# A nanobody against a Fusobacteriaceae DNA polymerase beta domain

The target, a DNA polymerase beta domain protein region from Fusobacteriaceae: MINLRKINLLRDKLQILYNAERVYVFGSYAWGEPTEDSDLDILVISNKFKELSLGKRIAKATDILFDLDFPVDLVVETSEEFNLSKNTRGSLESYVDSKGVVLHG

The starting binder, a 118-residue nanobody (VHH): QVKLEESGGGLVQAGGSLRLSCAASGRTLINFIVGWFRQTPGKERELVAAIIMGDGSTHYADSVKGRFTISRDNAKSTVYLQMNSLKPEDTAVYYCAARELRTGKQYWGPGTQVTVSS

The predicted pose of the binder on its target:
Amino acid sequence: MINLRKINLLRDKLQILYNAERVYVFGSYAWGEPTEDSDLDILVISNKFKELSLGKRIAKATDILFDLDFPVDLVVETSEEFNLSKNTRGSLESYVDSKGVVLHG
Amino acid sequence: QVKLEESGGGLVQAGGSLRLSCAASGRTLINFIVGWFRQTPGKERELVAAIIMGDGSTHYADSVKGRFTISRDNAKSTVYLQMNSLKPEDTAVYYCAARELRTGKQYWGPGTQVTVSS
């Protein structure tokens, strides 16, 4: 199980890297029952690298990701991308908006 | 299970070039991010370059931008680091590492020594 201290440390690193407007936890750690094999699902809202593809945004976090001793699924979206997608019924962003746990912002 | 093995290290004079290879066996790397890291004794390892194997997106440390190029060959499960305009401060053990994006499982190679003489 991933403890709160590890989650908060990761949040701090991601917030600094991305100059994040917001950081969410979603998935089982936010609204489910996480197991030993559950990943930590993180969505970052940031406009810092808006010109980059989604893959290049995640590649910025390579150093952070490789230092973790637990599984993380990282999503990085701009404010516009998140706001547009959250209006689609059943989208990930709609669930994050309604049920996600805010770690920053 | 993924096993990584680096090759291509060695001794080179400043201004020279080397090409490192990282070959993976066990599984394909399509769903991985692969990075080259380097470490000198007594210092923390540092990221040099990374590539997302699925779409080819790259990232470079500022210290190597314009001199180093990371590339991939998914069919061979291999990642390359072309190092040009080498400087003595590039001397380090270079490690290949792969992290599966979905699970977070990490695999590290044993490293290869690069020595740049002045």

The site comprised a target helix from Gly55 to Asp67, nearby Ser53, and the Leu68–Pro71 loop leading into a strand at Val72. The binder's CDR2 lay over the start of the helix, and its CDR3 over the far end, around target Phe66. Numbering runs sequentially along each chain, without an antibody scheme.

Every structure and binding outcome here came from prediction, and nothing was measured. Each variant was built on the reference, the best design up to that point, and compared with it. All swaps were in the binder.

## The two ends of the helix

The swap p.Arg99Leu replaced a CDR3 arginine that lay against target Leu65 and Phe66 and hydrogen-bonded to the target backbone at Leu65 and Phe70. Computed binding went up, and this variant became the reference. Leucine kept both nonpolar contacts but gave up the hydrogen bonds, and binder Ile33 lost touch with Phe66. In this setting, covering the hydrophobic patch may have mattered more than the bonds.

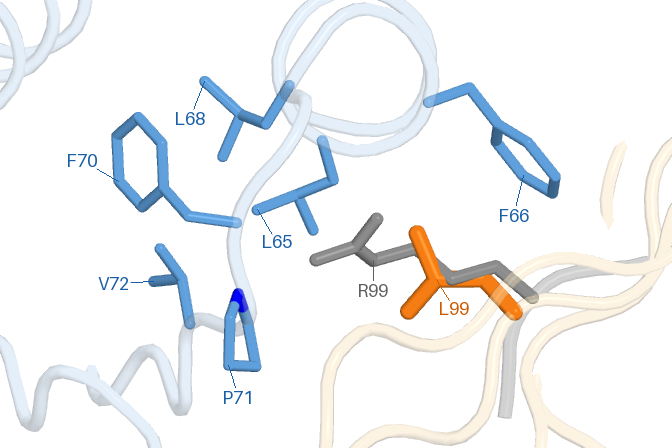
The p.Arg99Leu swap near target Leu65, Phe66 and Phe70, with the old side chain gray, the new one orange and target residues blue. Only one of the repeated predictions is pictured each time, with dashes for its possible hydrogen bonds; the text counts only contacts that most of the models share.

In CDR2, p.Ser57Arg changed a serine that hydrogen-bonded to target Ser53 and rested on Gly55 and Lys56. Computed binding went down sharply, and no reliable complex emerged. A long, positive side chain probably fitted badly beside target Lys56 and Arg57.

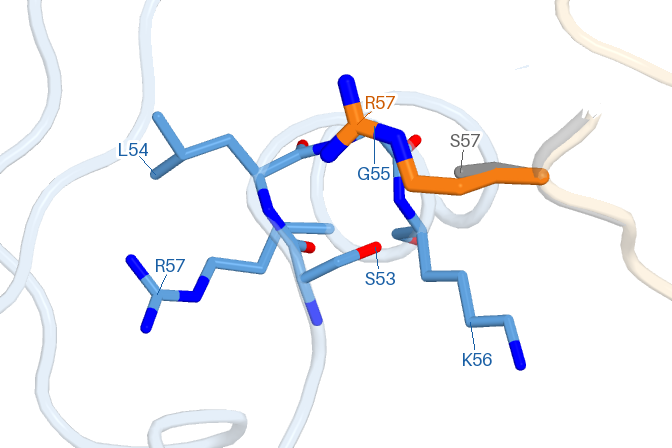
The p.Ser57Arg swap, laid onto the earlier pose, with target Ser53, Gly55, Lys56 and Arg57.

Next came p.His59Lys + p.Arg102Leu + p.Gly104Asn. The CDR2 histidine sat on target Ala59, while in CDR3 the arginine grazed target Asp39 and the glycine grazed Pro71 and Val72. The result was a large drop in computed binding, with the binder's placement uncertain. Lysine near target Lys60 could have been repelled, but no swap was isolated.

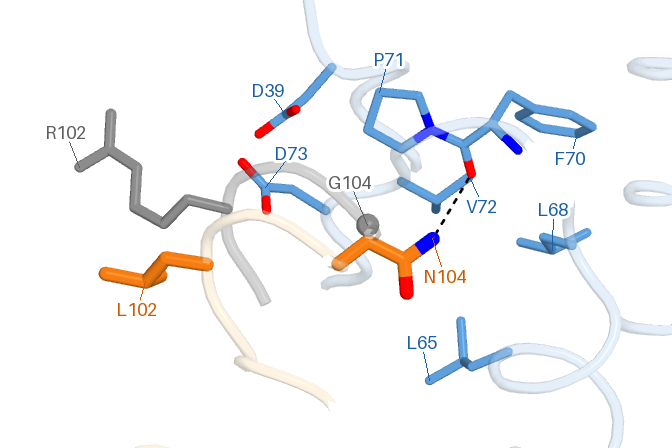
The p.Gly104Asn and p.Arg102Leu swaps with target Asp39, Pro71 and Val72.

With p.Leu99Asp, the leucine covering target Leu65 and Phe66 became an acid. Computed binding went far down, leaving no trustworthy pose. A short carboxylate would cover that patch poorly and could not donate hydrogen bonds to nearby backbone carbonyls.

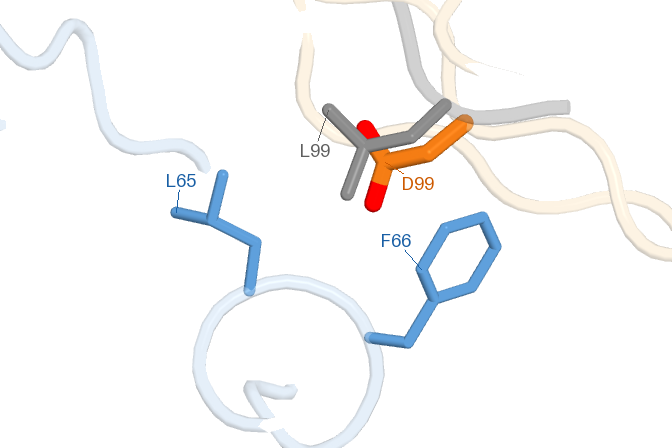
The p.Leu99Asp swap beside target Leu65 and Phe66.

## Phe66 and the adjoining loop

The pair p.Leu99Arg + p.Gln106Asn changed that same leucine and a CDR3 glutamine, which touched target Phe66 and hydrogen-bonded to the backbone of Leu65 and Phe66. Computed binding went up by a wide margin, making this the reference. Arg99 kept the nonpolar contacts and bonded to the target backbone at Leu65, Leu68 and Phe70, while Asn106 touched Phe66 and bonded to its backbone. Binder Ile52 gained target Ile58, and binder Trp108 left Phe66.

This design differed from the start only at 106, so asparagine accounted for its predicted advantage over the start. The shorter amide may have let arginine settle better against the target loop.

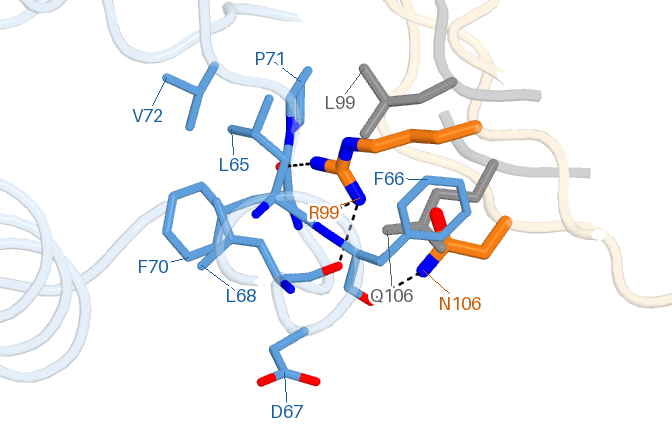
The p.Leu99Arg + p.Gln106Asn swaps with target Leu65, Phe66, Leu68 and Phe70.

In p.Ile33Leu + p.Glu100Asp + p.Arg102Lys, the CDR1 isoleucine had touched target Thr62, the glutamate had no steady partner, and the arginine had brushed target Pro71. Computed binding went up, and all three swaps entered the reference. Leu33 reached target Thr62, Leu65 and Phe66, and binder Asn106 added a bond to the Leu68 backbone. Asp100 and Lys102 stayed peripheral. Wider hydrophobic coverage was a plausible cause, though the leucine was never tested alone.

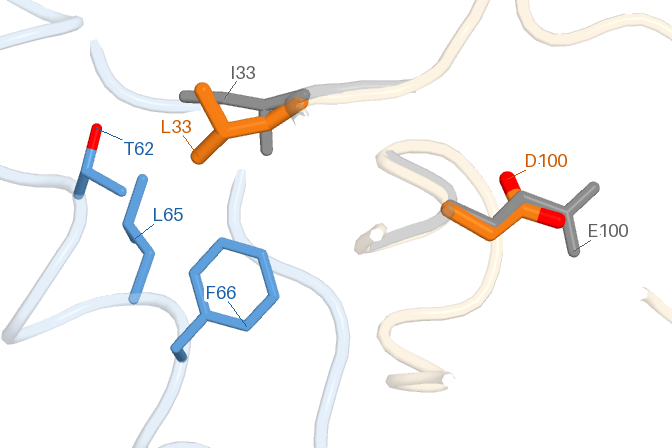
The p.Ile33Leu and p.Glu100Asp swaps with target Thr62, Leu65 and Phe66.

## The helix face under CDR2

The swap p.Asp55Glu lengthened a CDR2 acid that only skimmed target Gly55. Computed binding stayed about level, so the reference stood. Glutamate was just as marginal a contact, and a new bond from binder Ser57 to the target Lys56 backbone brought no evident benefit.

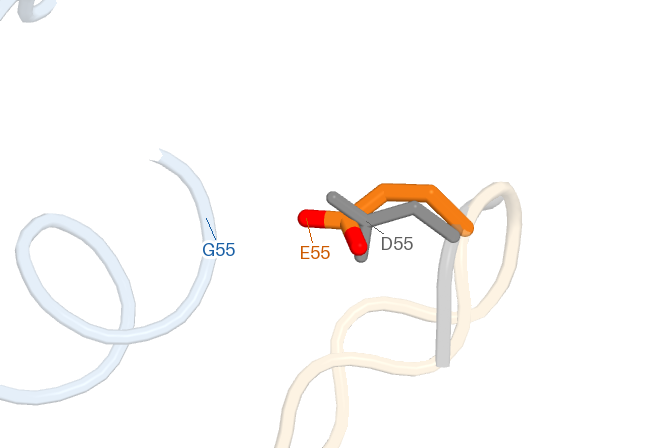
The p.Asp55Glu swap near target Gly55.

The variant p.Ile52Ala + p.Ser57Met + p.Lys102Leu altered the CDR2 isoleucine spanning target Gly55, Ile58 and Ala59, the serine on Gly55 and Lys56, and the lysine at the fringe of Pro71. Down went computed binding, steeply, with no dependable pose. Alanine may have left a gap over the helix, or methionine may have crowded it.

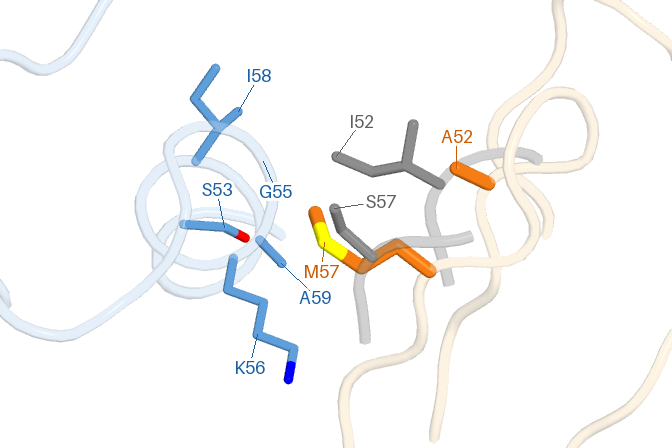
The p.Ser57Met and p.Ile52Ala swaps with target Gly55, Lys56, Ile58 and Ala59.

## CDR3 and the target backbone

Two aromatics arrived with p.Arg99Trp + p.Asn106Phe. Both old residues touched target Phe66, and between them they bonded to the backbone of Leu65, Phe66, Leu68 and Phe70. Computed binding went down heavily, and the complex could not be modelled with confidence. The rings were probably too bulky together, and offered little to replace those bonds.

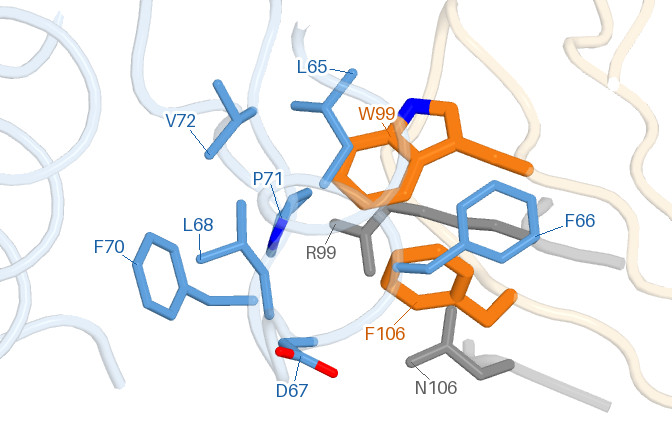
The p.Arg99Trp + p.Asn106Phe swaps with target Leu65, Phe66, Leu68 and Phe70.

In p.Asp55Tyr + p.Gly104Trp + p.Asn106Gly, the aspartate had skimmed target Gly55, the glycine had skirted the Leu68–Pro71 loop, and the asparagine had bonded to the Phe66 and Leu68 backbone. Computed binding went a long way down.

Yet Tyr55 reached target Gly55 and Ile58, and Trp104 lay against Leu65, Leu68, Phe70 and Pro71, bonding to the loop's backbone. Gly106, however, held nothing steadily, and binder Arg99 lost its bond to target Leu65. The added contacts may not have made up for disrupting the pair at 99 and 106.

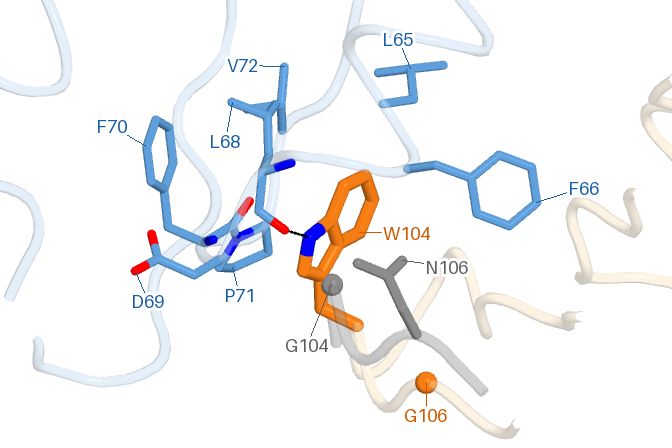
The p.Gly104Trp and p.Asn106Gly swaps with target Leu65, Phe66, Leu68, Phe70 and Pro71.

The set p.Ser57Gly + p.His59Gln + p.Gly104Leu replaced the serine on target Gly55 and Lys56, the histidine on Ala59 and Lys60, and the glycine beside the target loop. Computed binding again went down greatly, without a credible pose. Weaker CDR2 contacts or a less flexible CDR3 could each have contributed.

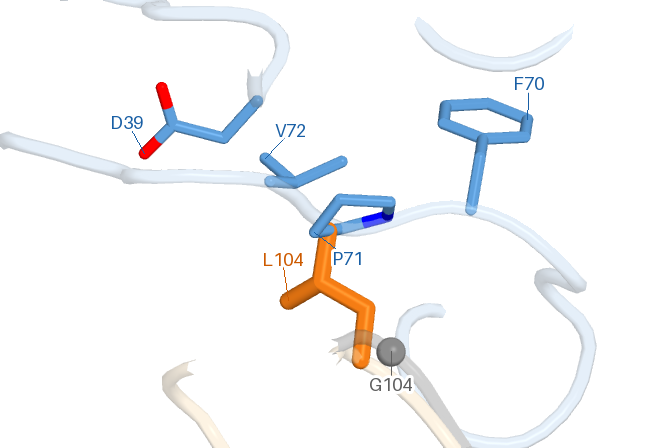
The p.Gly104Leu swap, laid onto the earlier pose, with target Phe70, Pro71 and Val72.

## The rim and core of the interface

Alone, p.Leu101Val shortened a CDR3 leucine in glancing contact with target Pro71 and Val72. Computed binding hardly moved, and the swap was not kept. Valine made the same faint contacts, suggesting that this side chain contributed little.

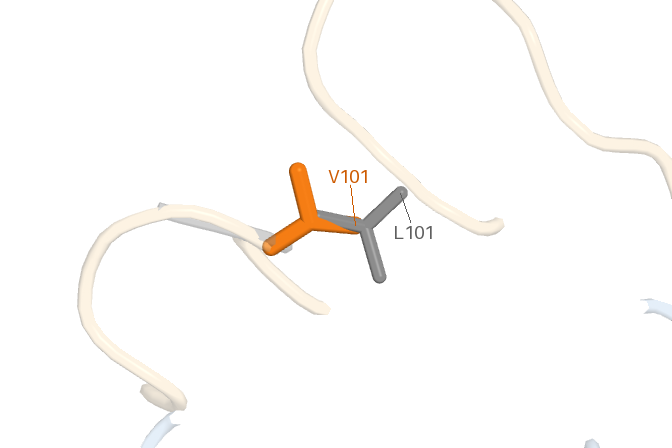
The p.Leu101Val swap, with no target residue close enough to be drawn.

That swap returned in p.Gly35Asn + p.Leu101Val, joined by a change to a CDR1 glycine that just reached target Phe66. This time computed binding went down sharply, and no pose was convincing. Since valine alone had been neutral, asparagine was the likely cause, perhaps by filling space that Phe66 needed.

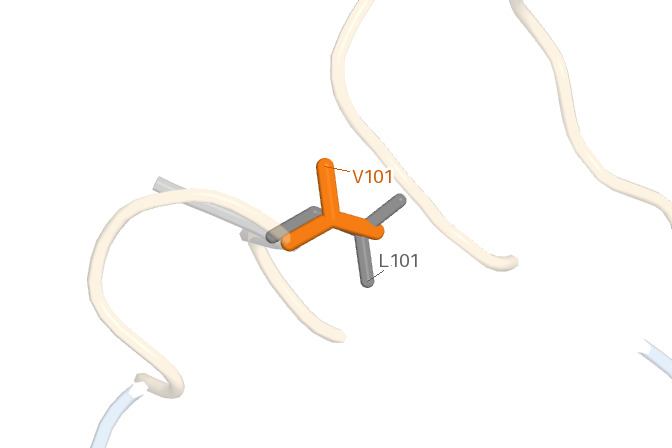
The p.Leu101Val swap, laid onto the earlier pose, with no target residue close enough to be drawn.

The combination p.Ile52Gly + p.Asp55Asn + p.Arg99Lys changed the isoleucine over target Gly55, Ile58 and Ala59, the aspartate near Gly55, and the arginine bonded to the Leu65, Leu68 and Phe70 backbone. A large fall in computed binding followed, with the docking unresolved. Glycine removed a hydrophobic contact, and lysine lacked arginine's broad array of donors; either could have mattered.

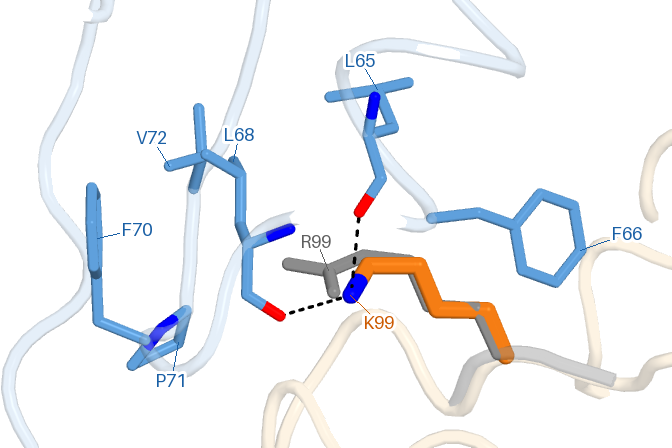
The p.Arg99Lys swap with target Leu65, Phe66, Leu68 and Phe70.

Within CDR3, p.Ala97Glu + p.Thr103Ile replaced an alanine against target Phe66 and a threonine grazing Pro71. Computed binding went far down, and no firm pose was found. A larger, charged group against the aromatic ring seemed the likelier problem, though the swaps were not separated.

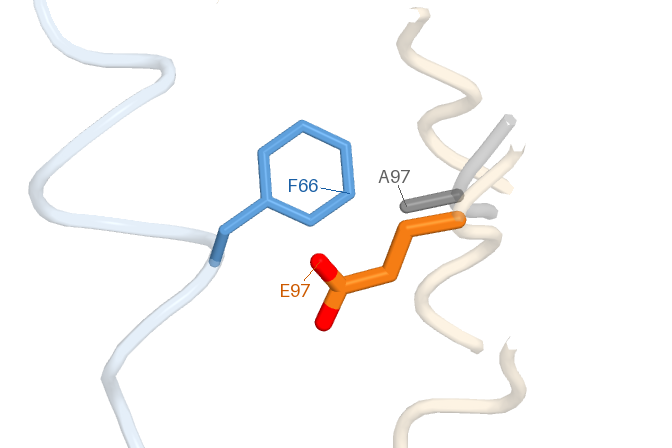
The p.Ala97Glu swap beside target Phe66.

The pair p.Ile52Val + p.Arg99Tyr revisited the isoleucine spanning target Gly55, Ile58 and Ala59 and the arginine that covered Leu65 and Phe66 while bonding to the backbone. It sent computed binding down substantially. Valine kept only Gly55. Tyrosine still covered Leu65 and Phe66, but traded arginine's bonds for one to the target Val72 backbone, and binder Leu33 lost Leu65. The fit appeared to have loosened at both ends of the helix.

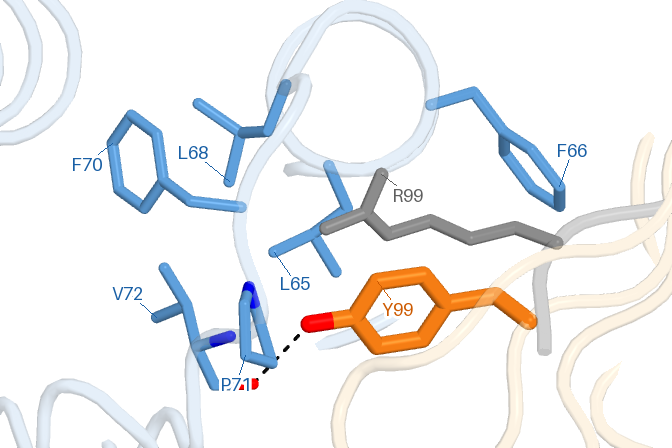
The p.Arg99Tyr swap with target Leu65, Phe66, Phe70 and Val72.

In p.Asp55Thr + p.Ser57Thr + p.Thr103Gln, the old residues had respectively skimmed target Gly55, rested on Gly55 and Lys56, and brushed Pro71. Computed binding went down by a large amount. Thr57 and Gln103 kept their predecessors' partners, Thr55 had no steady one, and binder Thr58 gained a backbone bond to target Lys56. Binder Ile52 lost Gly55 and Ile58, and Leu33 lost Leu65, so the branched threonines may have shifted CDR2 on the helix.

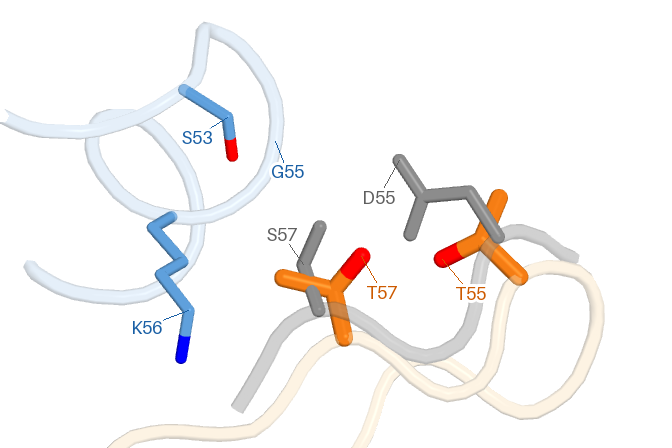
The p.Ser57Thr and p.Asp55Thr swaps with target Ser53, Gly55 and Lys56.

## What this target wants

The best design carried p.Ile33Leu + p.Glu100Asp + p.Arg102Lys + p.Gln106Asn, with a confidently modelled interface and computed binding far above the start.

Its sequence: QVKLEESGGGLVQAGGSLRLSCAASGRTLINFLVGWFRQTPGKERELVAAIIMGDGSTHYADSVKGRFTISRDNAKSTVYLQMNSLKPEDTAVYYCAARDLKTGKNYWGPGTQVTVSS

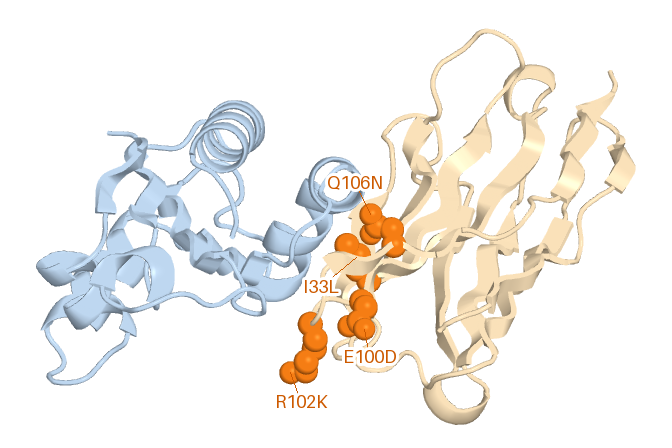
The whole final complex, with the target pale blue, the binder pale orange and side chains that differ from the start as orange spheres.

The predictions favored a close, largely nonpolar surround for target Phe66, built from binder Leu33, Phe37 and Ala97, with Gly35 leaving room. Beside it, they favored Arg99 paired with Asn106, both touching Phe66 and hydrogen-bonding to the target backbone at the end of the helix. Leucine also served at 99 when 106 was glutamine.

Along the helix, they favored a full-sized hydrophobic side chain at binder Ile52, a small polar one at Ser57, and His59 over target Ala59 and Lys60. Binder Leu47 and Ala50 covered target Thr62, and framework Arg45 formed salt bridges with target Asp63 and Asp67, though none of these was varied. Conservative swaps at binder 55 and 101 were tolerated.

The predictions argued against an acid at binder 99, arginine at 57 and asparagine at 35. Less certainly, because swaps came together, they disfavored shrinking 52, charging 97, replacing Gly104, and putting aromatics at 99 or 106.